Editing a minibinder against a bacterial DUF6036 protein

The target is a bacterial protein containing a DUF6036 domain. Its site combines a helix bearing both charged and hydrophobic side chains, a neighbouring strand, and the loop and short helix that follow.

Target sequence: MRYETDRAKTAEFLEYLGKHIKSGGILYLTGGASAVLIGWRDRTVDIDCKFDPEPQGIYEALSQAKEELNINIELASPDHFIPPLPDWAKRSRFIGKYGKLDVYHYDFYSQALAKIERGLQRDLEDVENMVQHGLIERRKVGEFFQKIVGHLMKYPGIDQEAFSKKVERFLKQES

Starting binder, 64 residues: MTFDVDDEEALEEIKRYMRERGFELVDEERLPSPDHDVYVLRYRSKDGEEKIIVVKVPRRRRRQ

Folding the sequences together gives this model.
Amino acid sequence: MRYETDRAKTAEFLEYLGKHIKSGGILYLTGGASAVLIGWRDRTVDIDCKFDPEPQGIYEALSQAKEELNINIELASPDHFIPPLPDWAKRSRFIGKYGKLDVYHYDFYSQALAKIERGLQRDLEDVENMVQHGLIERRKVGEFFQKIVGHLMKYPGIDQEAFSKKVERFLKQES
Amino acid sequence: MTFDVDDEEALEEIKRYMRERGFELVDEERLPSPDHDVYVLRYRSKDGEEKIIVVKVPRRRRRQ
């Protein structure tokens, strides 16, 4: 069953995790959950999560949260789809602390490049919203792309030429 | 307890091992990831002891 999750349910999920984990840890949110919390989307299908470090009891808490809150959880982050950008953790934006859980938006430059790589209409709309909300600058996205170009061969699902053309197209758009 | 296994056959071996030791699987949840699945298995013995087993299984990928 696929549910959609709004801002209130996302906050409830974070509170739930904070109450049920057994040690401290860091959660990085990406994709639609980030969009909902910033405010350019009303709902998301999945809550995409990366834990690093993983708190004790996190998988038990996630399993129960999924059932009790009727949410879809995926353990996914930009570094699954593109090479990690340098210093992505330092650019991640603090959301709040929920018990022993520190929660951040995963670096928006990383989120943007992963979305440009996939390039679906909704992905590109999300990237445009990141620009409009001042979360990223177009020129810096191009600069970060250059820092990972030499690592793209490690990702066999990436068509390197196509990815480069998508980034060039994004850089030529006016904001 | 968390296990990193090589494939789904190893996951089934863990389930068989638990069953042979008298534990009943009472709940199974899958948390998907692009490169692996995390299975959260809740077991209960005849004595009412509960155990949670977390198994991380790599996803098989089709080749080009």
């Amino acid at each position: 069953m696929r549910y959609e999750t709004d801002r209130a349910k996302t906050a409830e999920f974070l509170e739930y995790l904070g109450k049920h984990i057994k040690s401290g840890g860091i959660l990085y949110l990406t994709g639609g959950a980030s969009a909902v919390l910033i405010g350019w989307r009303d709902r998301t299908v999945d809550i995409d999560c990366k834990f690093d470090p993983e708190p004790q009891g996190i998988y038990e808490a996630l399993s129960q949260a999924k059932e009790e809150l009727n949410i879809n959880i995926e353990l996914a982050s930009p570094d699954h789809f593109i090479p990690p950008l340098p210093d992505w953790a330092k650019r991640s934006r603090f959301i709040g602390k929920y018990g022993k859980l520190d929660v951040y938006h995963y670096d928006f430059y990383s989120q943007a490049l992963a979305k440009i790589e996939r390039g679906l209409q909704r992905d590109l709309e999300d990237v445009e919203n990141m620009v409009q909300h001042g979360l990223i600058e177009r020129r810096k996205v191009g600069e970060f792309f250059q820092k990972i170009v030499g690592h793209l061969m490690k990702y066999p699902g990436i068509d390197q030429e196509a990815f480069s053309k998508k980034v060039e197209r994004f850089l030529k758009q006016e904001s | 307890m968390t296990f990193d296994v090589d494939d789904e056959e190893a996951l089934e071996e863990i389930k068989r091992y638990m069953r042979e030791r008298g534990f009943e699987l009472v709940d199974e949840e899958r948390l998907p990831s692009p490169d692996h699945d995390v299975y959260v298995l809740r077991y209960r013995s005849k004595d009412g002891e509960e155990k949670i087993i977390v198994v991380k299984v790599p996803r098989r990928r089709r080749r080009q």

All structures and changes in binding here come from computation, not measurement.

The starting binder is the first working design. Its second strand pairs with the target backbone at Leu75, while its third and fourth strands lie against the target helix around Tyr59.

Design 1 makes the binder edits Glu29Gln, Leu31Phe and Arg42Gln, and scores far below the working design. Gln29 hydrogen bonds to target Ser63 and Glu67 but gives up the salt bridge to Lys66. Phe31 keeps leucine's contacts with target Leu62, Ile73 and Leu75 and adds Ser63 and Lys66, while Gln42 finds no lasting partner. Hydrogen bonds from binder Arg30 and Lys56 also disappear. The lost charge or the bulkier ring may be responsible.

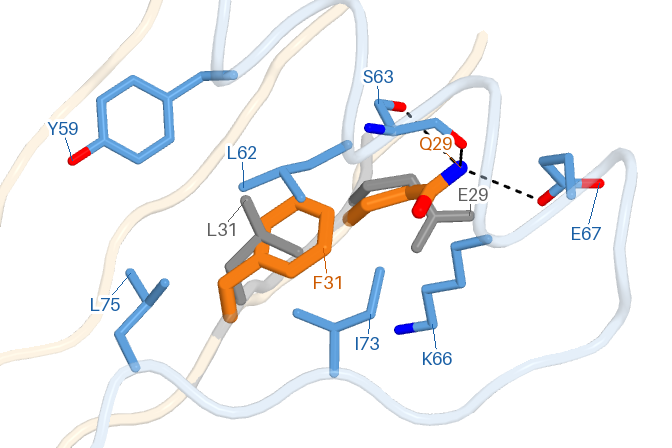
Leu31Phe and Glu29Gln near target Leu62, Ser63, Lys66 and Leu75, with old side chains gray, new ones orange and target residues blue. Only one of the repeated predictions is pictured each time, with dashes for its possible hydrogen bonds; only those that persist from model to model count as bonds in the text.

Design 2, Ser33Glu with Val38Met, has far lower predicted affinity. Ser33 had hydrogen bonded to the backbone of target Leu75, and Val38 had rested against Tyr59 and Leu75. The variant cannot be placed reliably, so crowding by the longer side chains is only a guess.

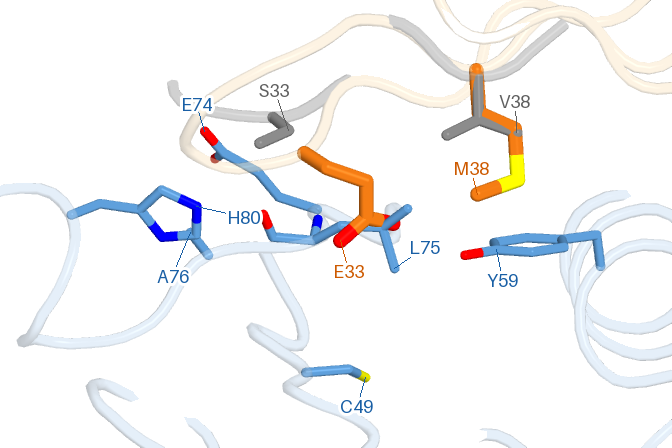
Ser33Glu and Val38Met, laid onto the earlier pose, near target Tyr59 and Leu75.

With Arg30Glu and Lys56Arg, design 3 scores below the working design. Position 30 keeps its backbone hydrogen bond to target Lys66. Arg56, like the lysine, forms a salt bridge with target Glu54 and a hydrogen bond with Tyr59. The contacts do not explain the drop.

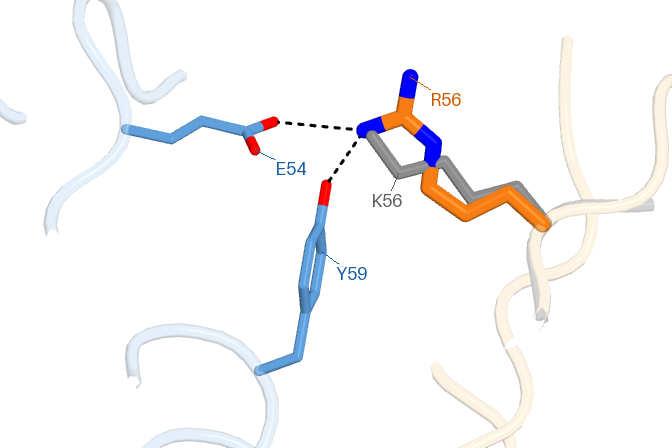
Lys56Arg beside target Glu54 and Tyr59.

Design 4 pairs Leu31Met with Pro34Glu, and predicted affinity is much lower. No dependable binding arrangement emerges. Pro34 had nestled against target Ala76, His80 and Phe81, a largely nonpolar and aromatic patch that may suit a rigid ring better than a flexible acid.

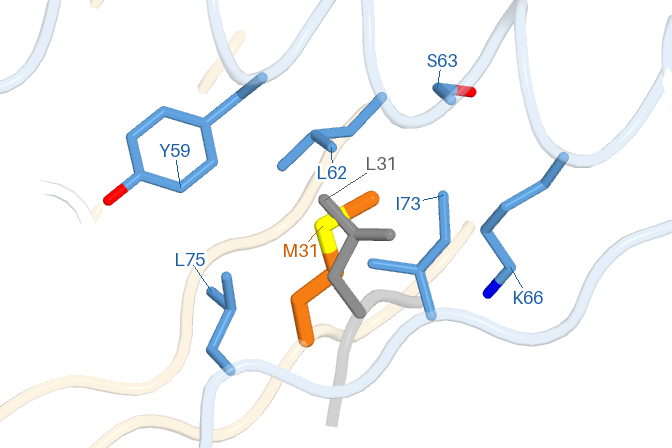
Leu31Met among target Leu62, Ile73 and Leu75.

Pro32Phe and Val38Ala put design 5 far below the working design, and its placement is uncertain. Pro32 had touched target Glu74 and paired with the Leu75 backbone. Alanine at binder position 38 would cover less of target Tyr59 and Leu75, though either edit could be the cause.

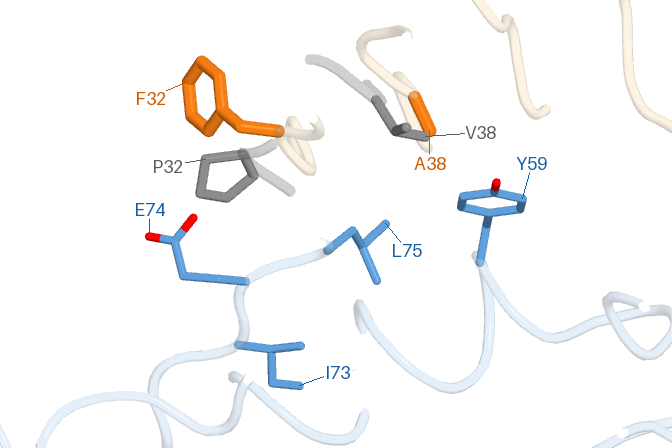
Pro32Phe and Val38Ala near target Tyr59, Glu74 and Leu75.

Design 6 carries Asp35Ala and Lys56Leu and scores far below the working design. Neither new residue holds a contact with the target. The binder loop loses its hydrogen bond to target His80, and position 56 loses both Glu54 and Tyr59. Leucine has no charge or side-chain donor to replace those of lysine, which plausibly contributes.

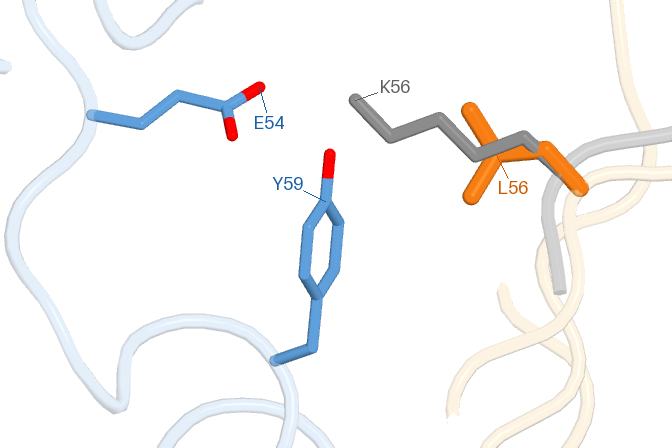
Lys56Leu beside target Glu54 and Tyr59.

For design 7, with Leu31Trp, Pro34Ala and Asp35Gly, predicted affinity is far lower. The modelled complex is too uncertain to read. Tryptophan may be too large for the space by target Leu62 and Leu75, and alanine and glycine may loosen the loop that met target His80 and Phe81.

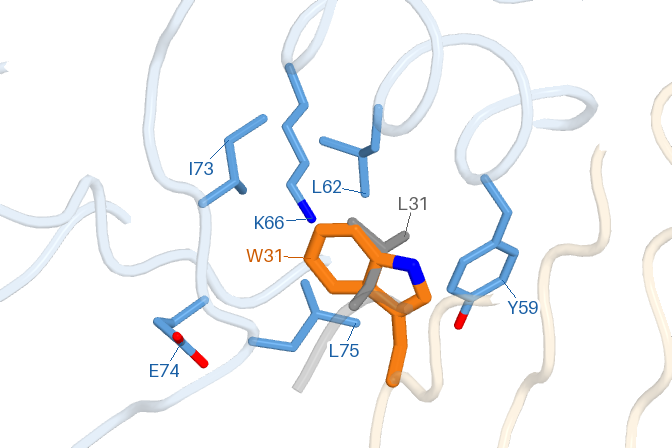
Leu31Trp among target Leu62, Ile73 and Leu75.

Design 8 combines Asp35Ala and Val54Ser and falls far below the working design, without settling into a credible pose. The edits remove the acid that bonded to target His80 and put a hydroxyl where valine lay against target Tyr59. That ring may prefer a nonpolar neighbour.

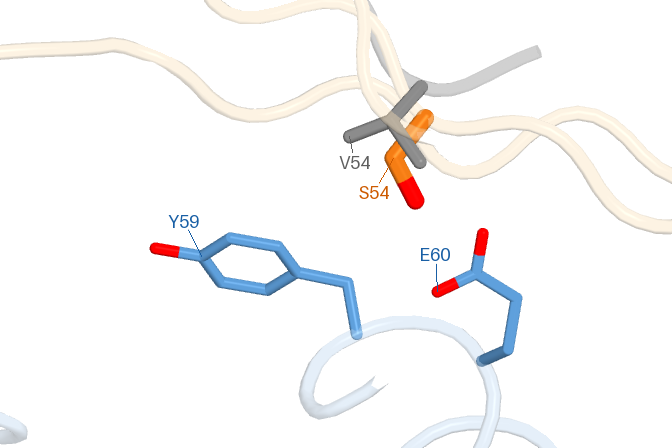
Val54Ser near target Tyr59 and Glu60.

Design 9, Pro32Arg with Arg42Phe, scores about level with the working design and is not kept. Arg32 gives up proline's contact with target Glu74 but preserves the backbone pairing with Leu75. Phe42 lies against target Ser63, where arginine only grazed Gln64. Binder Asp35 loses its bond to target His80, which suggests that this bond is dispensable.

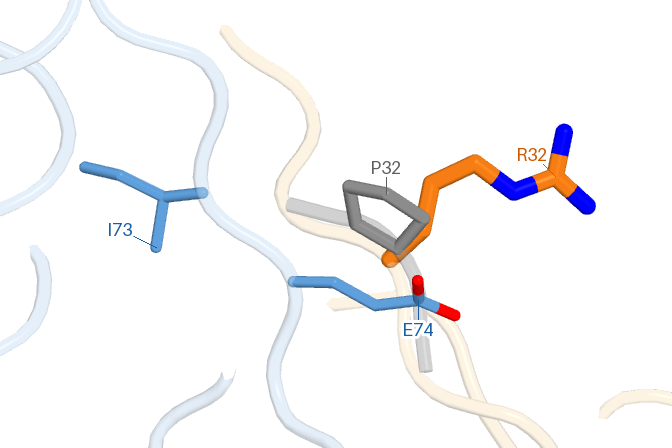
Pro32Arg beside target Ile73 and Glu74.

Glu29Asp and Ser33Glu give design 10 a far lower predicted affinity. Without a trustworthy pose, it is unclear whether the shorter acid still reaches target Lys66. Ser33Glu also appeared in design 2, so suspicion falls on placing a long, charged side chain against target Leu75.

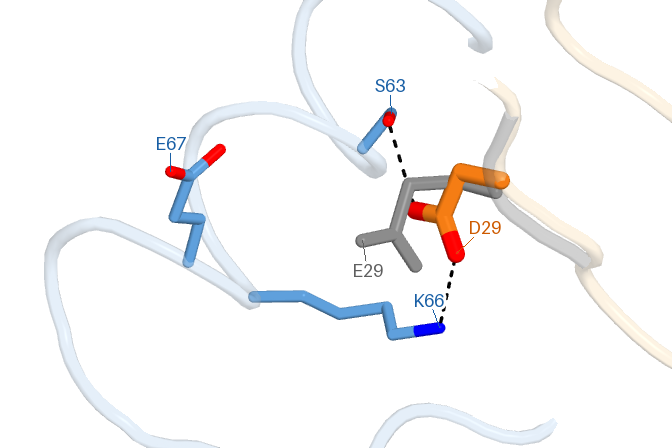
Glu29Asp near target Ser63, Lys66 and Glu67.

Design 11 introduces Asp27Lys, Pro32Arg and Ile52Ser, and scores above the working design. Asp27 had put a negative charge near target Glu67, and lysine now rests against that residue. Arg32 retains the backbone pairing, while Ser52 only brushes target Glu60, which binder Val40 now contacts. Relief of charge repulsion is a likely explanation, although no edit is isolated. All three are carried forward in the new working design.

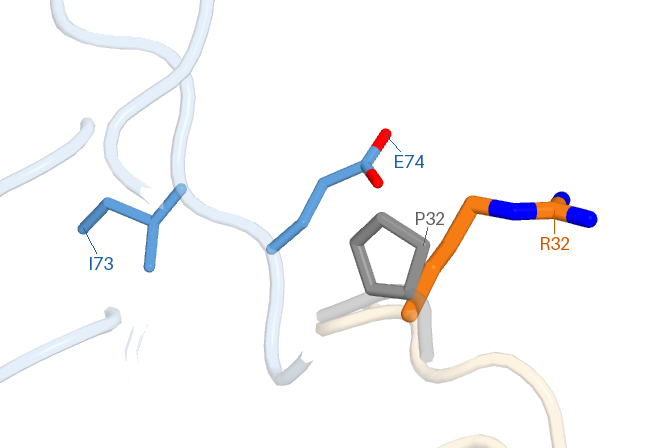
Pro32Arg alongside target Ile73 and Glu74.

Design 12 adds Ser33Asn and, at the binder's C terminus, Gln64Arg, and its predicted affinity is far lower. Asn33 still touches target Leu75, and Arg64 reaches target Phe81 where glutamine had no stable partner. These contacts offer no clear cause, but once again a large drop accompanies a bigger residue at 33.

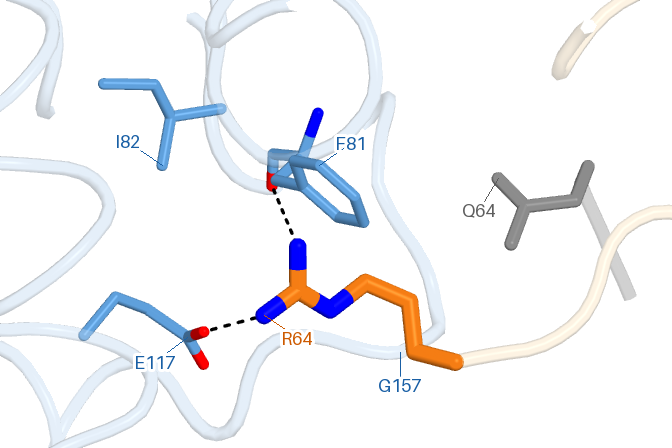
Gln64Arg near target Phe81, Ile82 and Glu117, with the old binder laid onto the new pose.

With Lys27Phe and Val54Gln, design 13 scores below the working design. Phe27 touches target Ser63 and Glu67 but brings no positive charge, and Gln54 keeps the contact with target Tyr59 using a more polar side chain. Binder Leu31 loses target Leu75, Val40 loses Glu60, and Arg42 loses a salt bridge to Glu67, so the cost may be spread across the interface.

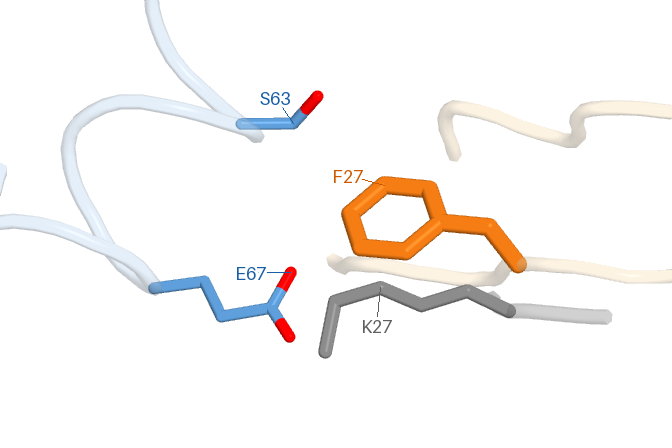
Lys27Phe beside target Ser63 and Glu67.

Design 14, Val38Arg with Lys56Gln, has lower predicted affinity. Arg38 stays against target Tyr59 and adds a hydrogen bond to it, but Gln56 scarcely reaches that ring and has no salt bridge to target Glu54. The new bond apparently does not offset the losses, which include binder Leu31's contact with target Leu75.

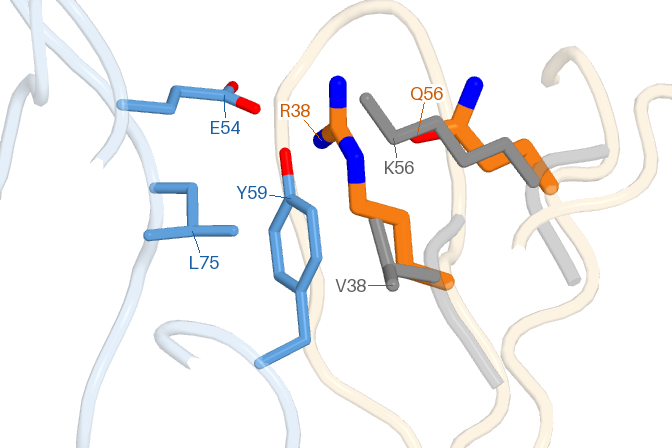
Val38Arg and Lys56Gln near target Glu54, Tyr59 and Leu75.

Pro34Arg, Val54Ser and Lys56Phe leave design 15 far below the working design, with its position on the target unresolved. The edits replace the proline against target Phe81, the valine against Tyr59 and the lysine paired with Glu54. Any of these losses could matter.

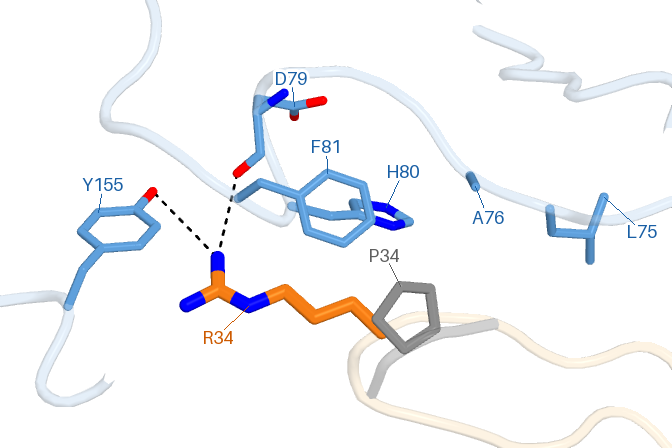
Pro34Arg near target Ala76, His80 and Phe81.

Design 16 pairs Glu29Asp with Arg42Phe, and predicted affinity is higher. Asp29 keeps the salt bridge to target Lys66 and adds a hydrogen bond to Ser63. Phe42 trades a salt bridge with target Glu67 for packing against Glu60 and Ser63, and binder Ser52 now hydrogen bonds to Glu60. Together, the shorter acid and the flat ring may seat the sheet more snugly on the helix. The result also points further to Ser33Glu as the problem in design 10. Both edits join the working design.

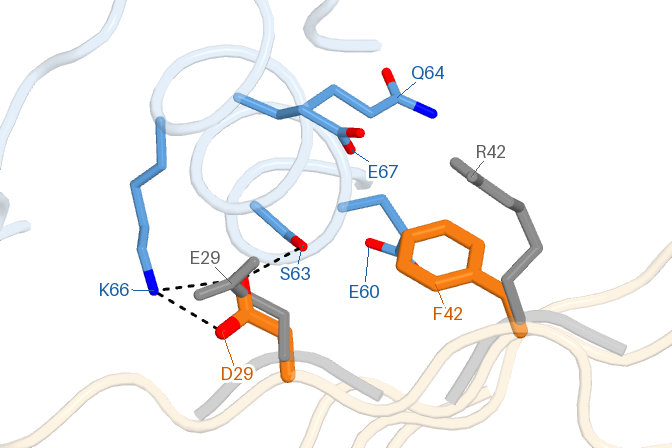
Glu29Asp and Arg42Phe along target Glu60, Ser63, Lys66 and Glu67.

In design 17, Leu31Ile and Val54Ala leave predicted affinity about unchanged and are not kept. Ile31 holds target Leu62 and Leu75 but not Tyr59 or Lys66, and Ala54 still touches Tyr59. Binder Lys56 gains a hydrogen bond to that tyrosine, while Val38 loses target Leu75. Both edited positions seem to tolerate another compact aliphatic residue.

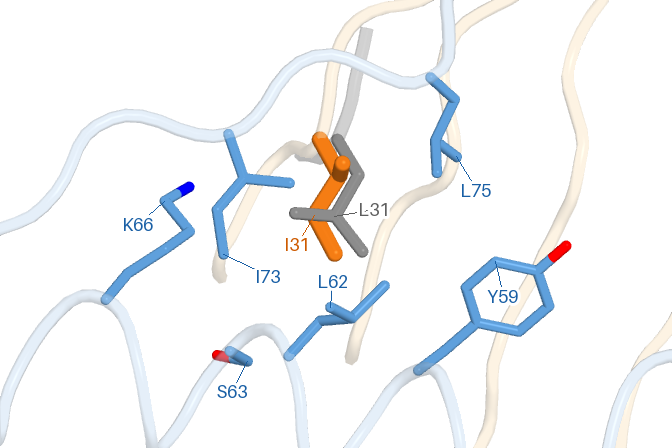
Leu31Ile among target Tyr59, Leu62, Lys66 and Leu75.

Design 18 carries Leu31Tyr, Arg32Pro and Val54Glu and scores far below the working design. It yields no reliable complex. Proline at 32 supported strand pairing in the starting binder, so the likelier causes are a large ring by target Leu62 or an acid against target Tyr59, near Glu60.

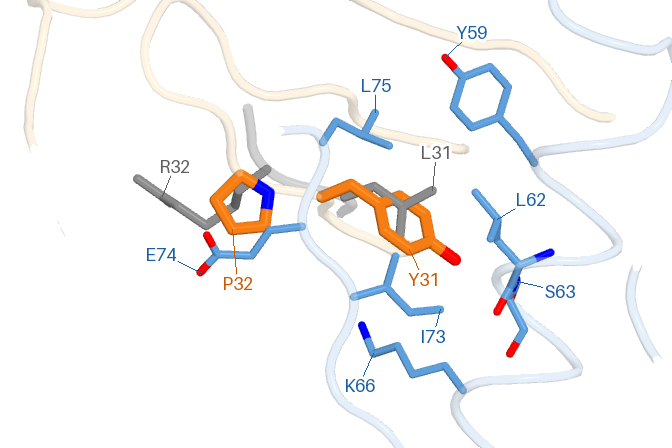
Leu31Tyr and Arg32Pro near target Leu62, Glu74 and Leu75.

The best overall is design 16, which scores far above the start and carries Asp27Lys, Glu29Asp, Pro32Arg, Arg42Phe and Ile52Ser. Its interface is predicted with confidence.

Final sequence: MTFDVDDEEALEEIKRYMRERGFELVKEDRLRSPDHDVYVLFYRSKDGEEKSIVVKVPRRRRRQ

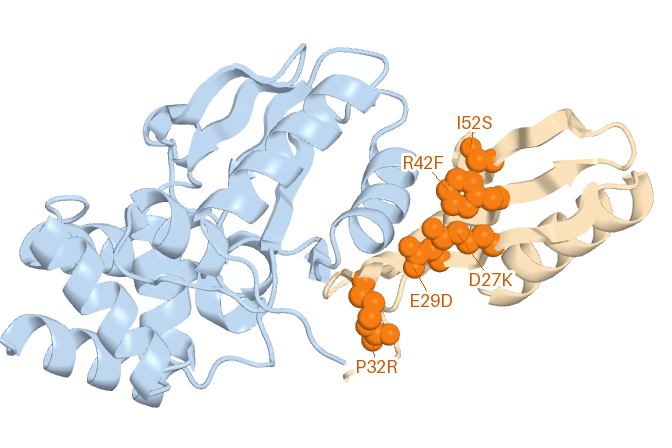
The final complex, with the target pale blue, the binder pale orange and side chains that differ from the start as orange spheres.

The predictions favor a binder that pairs its backbone at position 32 with target Leu75 and covers target Tyr59, Leu62 and Leu75 with compact aliphatic side chains: leucine or isoleucine at 31, valine at 38 and 40, and valine or alanine at 54. Next to these, they favor a small Ser33, and Pro34 against target Ala76, His80 and Phe81.

Around this core they favor complementary charges, with binder Lys27 facing target Glu67, Asp29 facing Lys66 and Lys56 facing Glu54. Binder Phe42 and Ser52 add packing and a hydrogen bond at target Glu60. The predictions argue against aromatic residues or methionine at 31, larger residues at 33, polar residues at 54, and replacing Pro34, Val38 or Lys56. Because every edit came with others, these preferences are inferred from combinations.